# Refining a nanobody against 3-aminobutyryl-CoA ammonia lyase

The starting design is a nanobody (VHH) set against 3-aminobutyryl-CoA ammonia lyase from Clostridium. All structures and effects on binding described here come from computer prediction, and none has been measured.

Target sequence: MAFVKPEKNYETMIRVRLSSGDAHYAGELVNGSHAIELMGDAATELMIMHDGNEGQCIGYDTIQFTAPMYAGDFLEVAARIIGIEGNKRKVQCRAFKIATNARIKEQDSAVDVLETPVMTSEAIATYVVPEK

Starting nanobody: QVQLQESGGGLVQPGGSLRLSCAASGSSFRADKMGWYRQTPGNQRELVATISIIDNTDYADSLKGRFTISRENAENTVYLQMNSLKPEDTAIYYCKYTLWQPGGKDVDYWGQGTQVTVSS

A model of the two together, with the target as the first chain:
């Protein structure tokens, strides 16, 4: 059986700010695994709205990291259902950096608001719900 | 900036076959939908085929069965296999690449086109 496009567009988005506690690497760099955790939050909300059930993530088809994330960055993390097959849902997730520290010497609080959000990560996951 | 490069066009005899390819450069993100369109002089571009990130395909009714769209997951590349070509298939073929962004902010990119000419 093949996955088919859902009859309605189901998507959700959460907005978060990355904290110093999220940074694990030099230069306040945030681990990509934290983006995956946030994608899980967005995807779970999406599953609740679509199926009335959190579902269970049974795996990721793909995960890619396309730009760095830093403490203090604001992210928009979105999820949408792109395919349905029986009790399975393909969920596409993307995280976008929308504001980041300007890195201006002696202006530690200067922040660049990005005219075009920069995608930092994306994933496609498979979720399952109880059969009905 | 995403840039799309079509290849595989050319001159072919009626009944022949061609395989077009389109690759994206200048970006590491994956296309949500890729497609092929064609245009003859004085006419609007018309849909040939599309394929989604999960391989759902759609074809113009008149071309179904002769043309096959496919995509290569690793390289963000889309192909169009064209069989049983007819003179009326002569056109410039363009690839199109769509990036999903939440809130209805999808972005479309177009290639520069590749000429396909079917004549004896």
């Amino acid at each position: 059986m093949a996955f088919v496009k859902p009859e309605k567009n189901y998507e959700t988005m959460i907005r978060v700010r990355l904290s110093s506690g999220d940074a694990h690497y030099a230069g306040e760099l945030v681990n990509g695994s934290h983006a995956i955790e946030l994608m899980g939050d967005a995807a779970t909300e999406l599953m609740i709205m679509h199926d009335g059930n959190e579902g269970q993530c049974i795996g990721y088809d793909t995960i890619q990291f396309t730009a760095p994330m830093y403490a203090g960055d604001f992210l928009e993390v979105a999820a949408r259902i792109i395919g349905i097959e029986g009790n399975k849902r393909k969920v596409q997730c993307r995280a976008f950096k929308i504001a980041t520290n300007a890195r201006i010497k002696e202006q530690d609080s200067a922040v660049d608001v990005l005219e075009t959000p920069v995608m930092t990560s994306e994933a496609i996951a498979t979720y399952v719900v109880p059969e009905k | 900036q995403v840039q799309l490069q079509e290849s595989g066009g050319g001159l072919v005899q009626p009944g022949g076959s061609l395989r077009l390819s389109c690759a994206a450069s200048g970006s590491s993100f994956r296309a949500d939908k890729m497609g092929w369109y064609r245009q003859t002089p004085g006419n609007q571009r018309e849909l040939v085929a599309t394929i989604s990130i999960i391989d759902n395909t759609d074809y113009a009714d008149s071309l179904k069965g002769r043309f096959t769209i496919s995509r290569e997951n690793a390289e963000n590349t889309v192909y169009l296999q064209m069989n049983s070509l007819k003179p009326e298939d002569t056109a410039i073929y363009y690839c199109k690449y769509t990036l999903w962004q939440p809130g209805g902010k999808d972005v479309d990119y177009w290639g520069q086109g590749t000429q396909v000419t079917v004549s004896s």

Residues are numbered sequentially along each chain, not by an antibody numbering scheme.

The nanobody lies mainly across the target's strands. In its CDR1, F29 rests on target M119, while R30 hydrogen-bonds to T62 and forms a salt bridge with E122. The backbone of R30 bonds to target R94, and nearby D32 engages target R80, Q92 and R94.

In CDR2, I53 and I54 lean on target I124 and I82, respectively, and N56 reaches the backbone of target F3. In CDR3, W100 spreads over the strands, P102 sits against target A78 and F96, and the backbone of G103 bonds to target E11. Each mutant below is made from the best design so far and compared with it.

## 1. D32->Y

The nanobody's D32 forms salt bridges with target R80 and R94 and a hydrogen bond with Q92. Replacing it with tyrosine is predicted to be very harmful, and the starting design stays.

The mutant has no reliable placement on the target, so its contacts cannot be read. Tyrosine probably fails because it removes the negative charge facing the arginines and puts a bulky ring in its place.

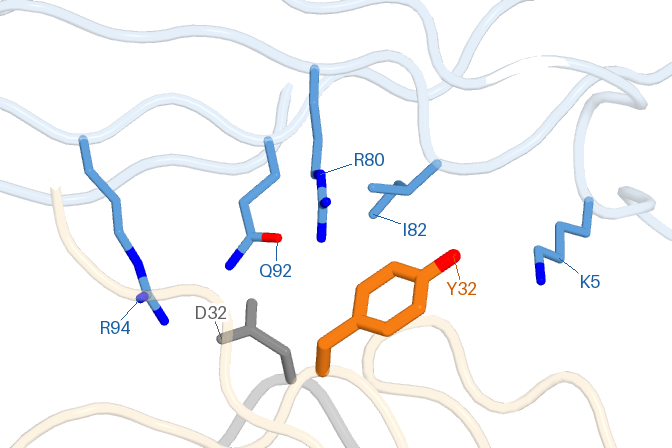
D32->Y near target R80, Q92 and R94, with the old side chain gray, the new one orange and target residues blue. In every panel, a dashed line is a polar contact in that particular model; the discussion ignores those that don't recur across predictions.

## 2. P102->S

In CDR3, P102 lies against target A78 and F96. With serine here, computed binding goes up, and the substitution is carried forward.

S102 keeps the contact with F96 and meets target P117 instead of A78. Nanobody W100 and G103 give up their hydrogen bonds to target E11, and the G103 backbone bonds to E76. Target R80 also changes its salt-bridge partner from nanobody D32 to D106. Removing the rigid proline ring may let the loop settle more comfortably, although the gain cannot be assigned to any one contact.

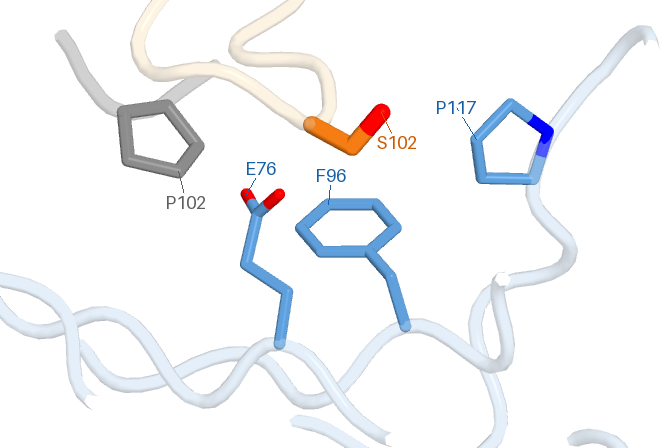
P102->S beside target E76, F96 and P117, with the old binder laid onto the new pose.

## 3. Q101->F

Nanobody Q101, in CDR3, only grazes target F96. Changing it to phenylalanine is computed to be unfavorable, so glutamine stays.

The new ring makes no more than the same glancing contact, and nanobody D32 regains its salt bridge to target R80. These contacts do not explain the decline.

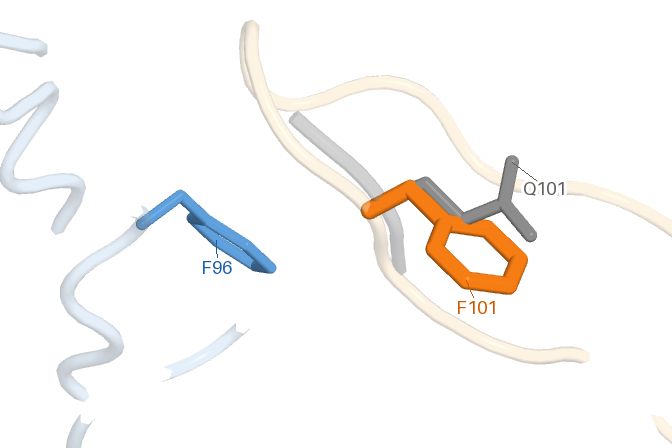
Q101->F beside target F96.

## 4. I53->Y

I53 in CDR2 makes a hydrophobic contact with target I124. Computed binding goes down when it becomes tyrosine, and the mutant is set aside.

Y53 reaches both I124 and I82. Nanobody I54 now touches target F3, and N56 bonds to the backbone of target K5. In CDR1, however, F29 loses a contact it had with target F96, and R30 loses its links to T62 and E122. The larger ring may shift the nanobody, improving one edge of the interface at the expense of another.

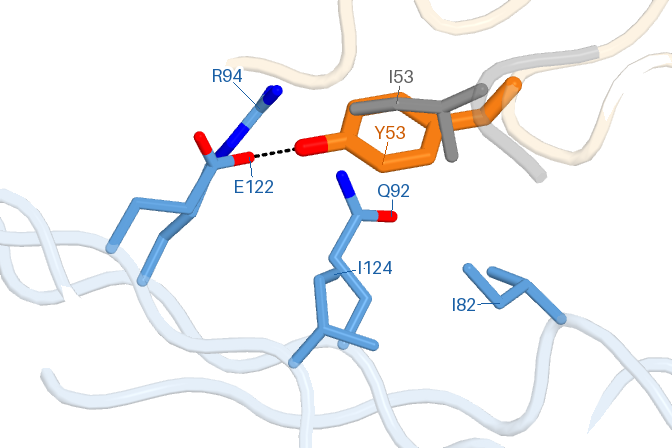
I53->Y among target I82, Q92, R94, E122 and I124.

## 5. W100->Y

W100 in CDR3 covers target A78, A79, R80, Q92 and R94, and its backbone hydrogen-bonds to R94. The change to tyrosine is predicted to be strongly harmful, so tryptophan is retained.

No dependable complex emerges. Small alanines and the long stems of arginine and glutamine can form a bed for a broad, flat side chain. Tyrosine's single ring probably covers too little of it.

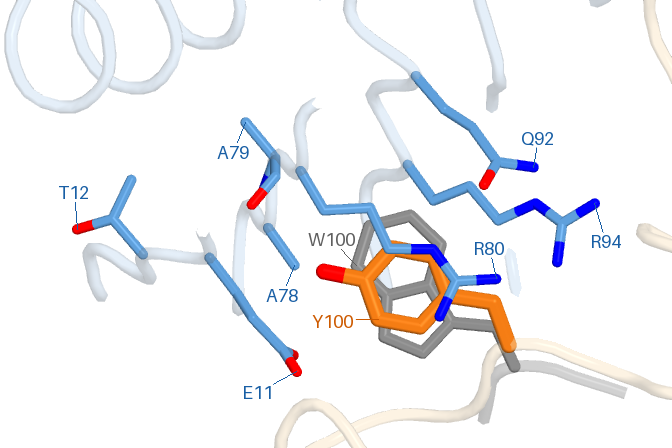
W100->Y near target A78, A79, R80, Q92 and R94.

## 6. S102->L

The nanobody's S102 sits against target F96 and P117. Leucine in its place sends computed binding sharply down, and serine stays.

The prediction cannot place this mutant with confidence. Hydrophobic neighbors might seem to invite leucine, but its branched side chain may need more room than the loop has here.

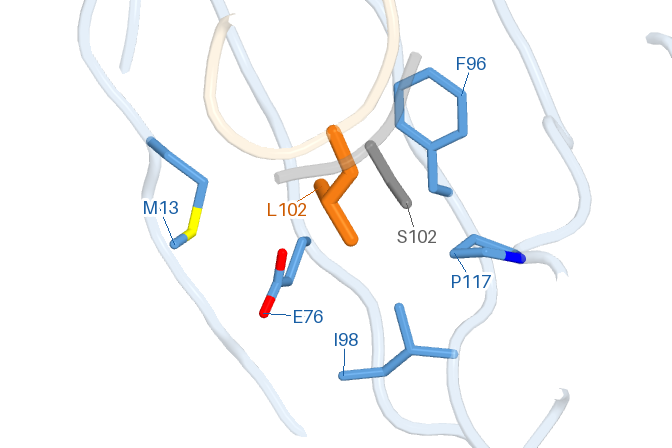
S102->L near target E76, F96, I98 and P117.

## 7. N56->M

N56 in CDR2 hydrogen-bonds to the backbone of target F3. Methionine at this position is predicted to be helpful, and it joins S102 in the best design so far.

M56 trades the hydrogen bond for packing along target F3, V4 and K5, a loop segment near the N-terminus. Its flexible, nonpolar side chain can follow the contours of that segment. Burying this surface is probably worth more than a hydrogen bond that water could also supply.

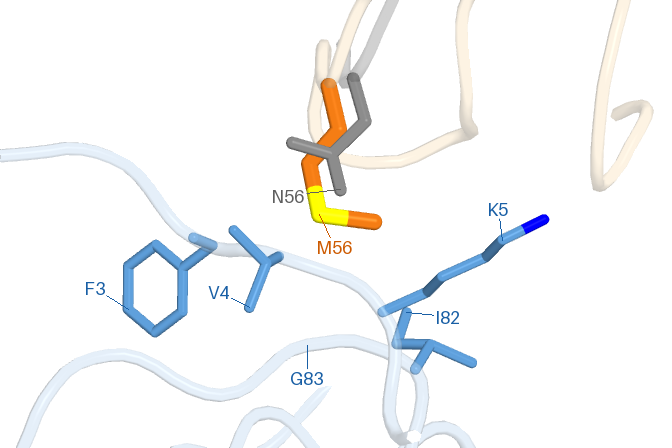
N56->M beside target F3, V4 and K5.

## 8. Q101->F

With M56 in place, nanobody Q101 still just brushes target F96. The phenylalanine substitution is computed to be unfavorable in this background too, and it is dropped.

This time F101 does settle against F96, so the contacts again offer no explanation. An added aromatic contact does not guarantee a better design.

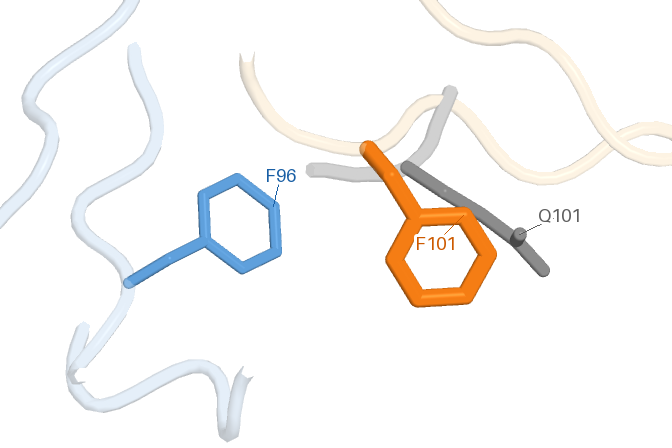
Q101->F next to target F96.

## 9. I53->D

Nanobody I53 continues to rest on target I124. Computed binding goes down steeply with aspartate, and isoleucine is kept.

The mutant has no trustworthy pose. Aspartate would bring a charge against a hydrophobic residue, in a region that also holds the target's acidic E122. Together with the tyrosine result, this suggests that the position suits a nonpolar side chain of moderate size.

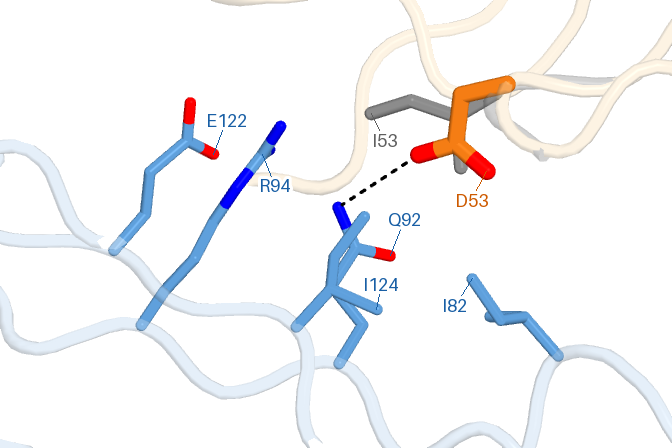
I53->D among target I82, Q92, R94, E122 and I124.

## 10. S28->T

S28 in CDR1 has no lasting contact with the target. Threonine is predicted to be harmless but brings no clear gain, so the best design so far keeps serine.

T28 also stays clear of the target. The extra methyl group presumably has nothing there to fit against or collide with.

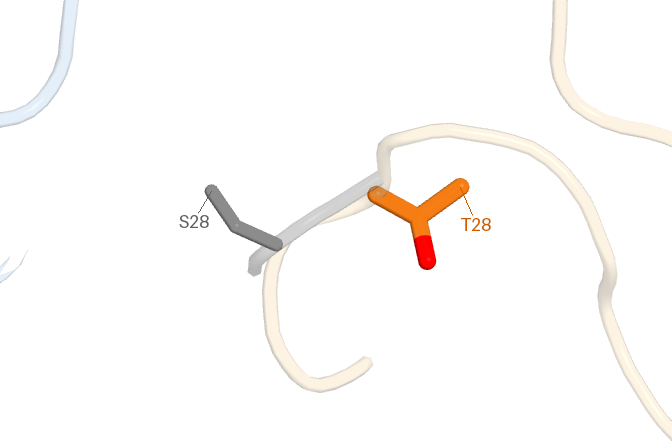
S28->T, with no target residue close enough to be drawn.

## 11. I54->K

In the best design so far, I54 of CDR2 nestles against target I82, K90 and I124. A lysine here is computed to be highly unfavorable and is not adopted.

The predicted placement becomes too uncertain to interpret. Lysine probably loses the snug fit against the target's isoleucines, and its positive charge may be repelled by target K90.

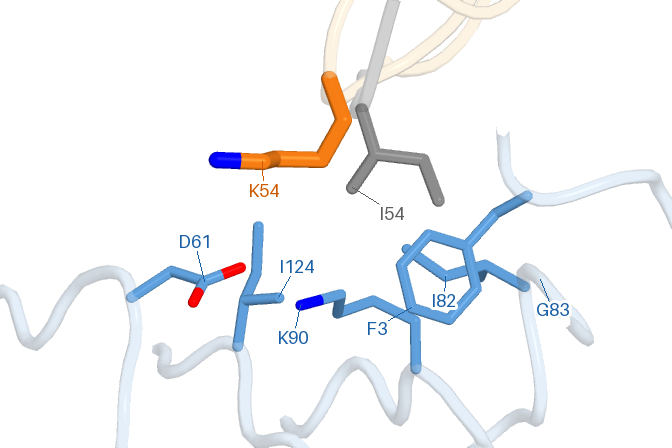
I54->K near target I82, K90 and I124.

## 12. S102->N

Nanobody S102 touches target F96 and P117, and in the current design it also hydrogen-bonds to E76. With asparagine, computed binding goes down, so serine remains.

N102 preserves the contacts with F96 and P117 but lacks the bond to E76. Serine has now outperformed proline, leucine and asparagine. The likely reason is that it is small, leaves the backbone flexible and places a hydroxyl within reach of the glutamate.

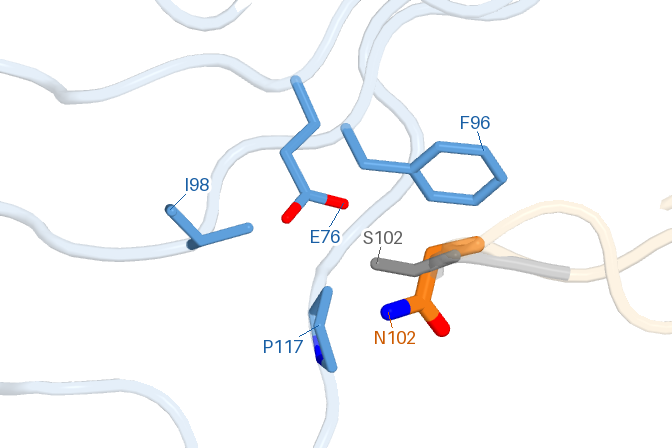
S102->N beside target E76, F96 and P117.

## 13. W100->Q

The nanobody's W100 still lies across target A78, A79, R80, Q92 and R94, with its backbone bonded to R94. Swapping it for glutamine is predicted to be severely harmful, and the design is left unchanged.

No credible binding arrangement is found. Glutamine can form hydrogen bonds, but its narrow, polar side chain presumably cannot replace the flat surface of the indole ring.

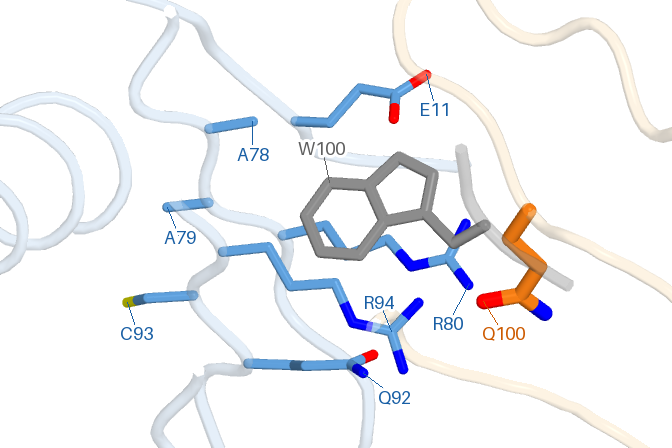
W100->Q near target A78, A79, R80, Q92 and R94, with the mutant laid onto the earlier design's pose.

## 14. W100->I

Isoleucine now takes the place of nanobody W100 over the same patch of target A78, A79, R80, Q92 and R94. Computed binding goes far down, and tryptophan stays.

This mutant also lacks a reliable pose. A smaller aromatic, a polar side chain and an aliphatic one have all fared badly here. The site therefore seems to depend on tryptophan's size and shape, with hydrophobicity alone being insufficient.

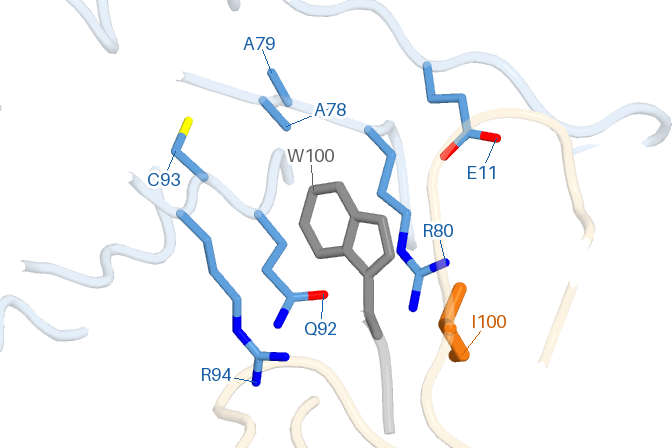
W100->I near target A78, A79, R80, Q92 and R94, with the mutant laid onto the earlier design's pose.

## 15. G104->N

G104 in CDR3 makes only faint contact with target E11 and E76. Asparagine here is computed to be favorable, and the substitution is kept.

N104 rests against E11, and its backbone hydrogen-bonds to target R80. The side chain probably fills space that glycine left empty, with a polarity suited to these charged surroundings. It may also steady the loop in a shape that presents the backbone to R80.

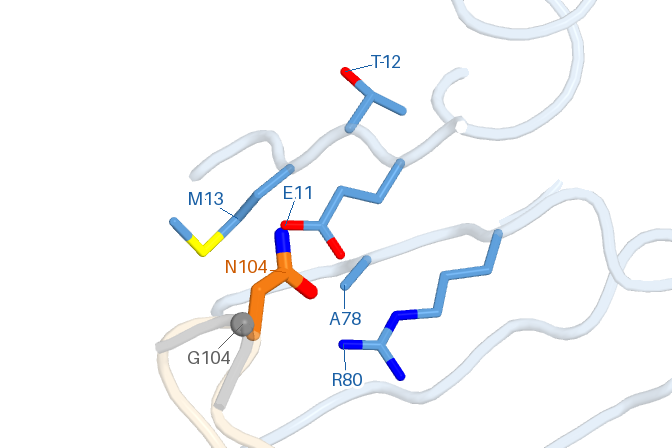
G104->N near target E11, A78 and R80.

## What this target wants from a binder

The best design overall carries P102->S, N56->M and G104->N. Its predicted binding is far better than that of the starting design, and the modelled interface is moderately confident.

Final nanobody: QVQLQESGGGLVQPGGSLRLSCAASGSSFRADKMGWYRQTPGNQRELVATISIIDMTDYADSLKGRFTISRENAENTVYLQMNSLKPEDTAIYYCKYTLWQSGNKDVDYWGQGTQVTVSS

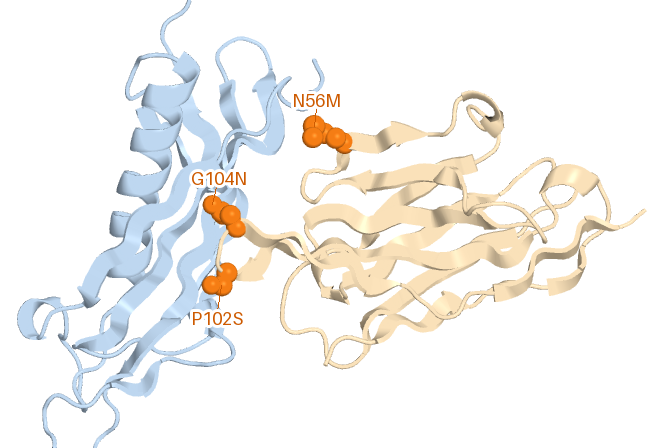
The whole final complex, with the target pale blue, the binder pale orange and the side chains that differ from the start as orange spheres.

At the center of the interface, the predictions favor tryptophan at nanobody position 100, over the target strands bearing A78 to R80 and Q92 to R94. They also favor aspartate at position 32, which ends up bonded to target Q92 and R94. Elsewhere in CDR1, F29 still rests on target M119 and the R30 backbone still bonds to R94. The links from R30 to target T62 and E122 are absent from the final model, so they appear dispensable.

In CDR2, the predictions favor nonpolar side chains: isoleucines at 53 and 54 for the patch around target I82 and I124, and methionine at 56 along target F3 to K5. Beyond W100, CDR3 does best with compact polar residues. S102 and the G103 backbone bond to target E76, N104 lies against E11, and the N104 backbone and D106 engage R80.

The predictions argue against a smaller side chain at nanobody position 100, tyrosine at 32 or 53, aspartate at 53 and lysine at 54. They also disfavor phenylalanine at 101 and the larger side chains tried at 102. A conservative change at position 28, away from the target, makes little predicted difference.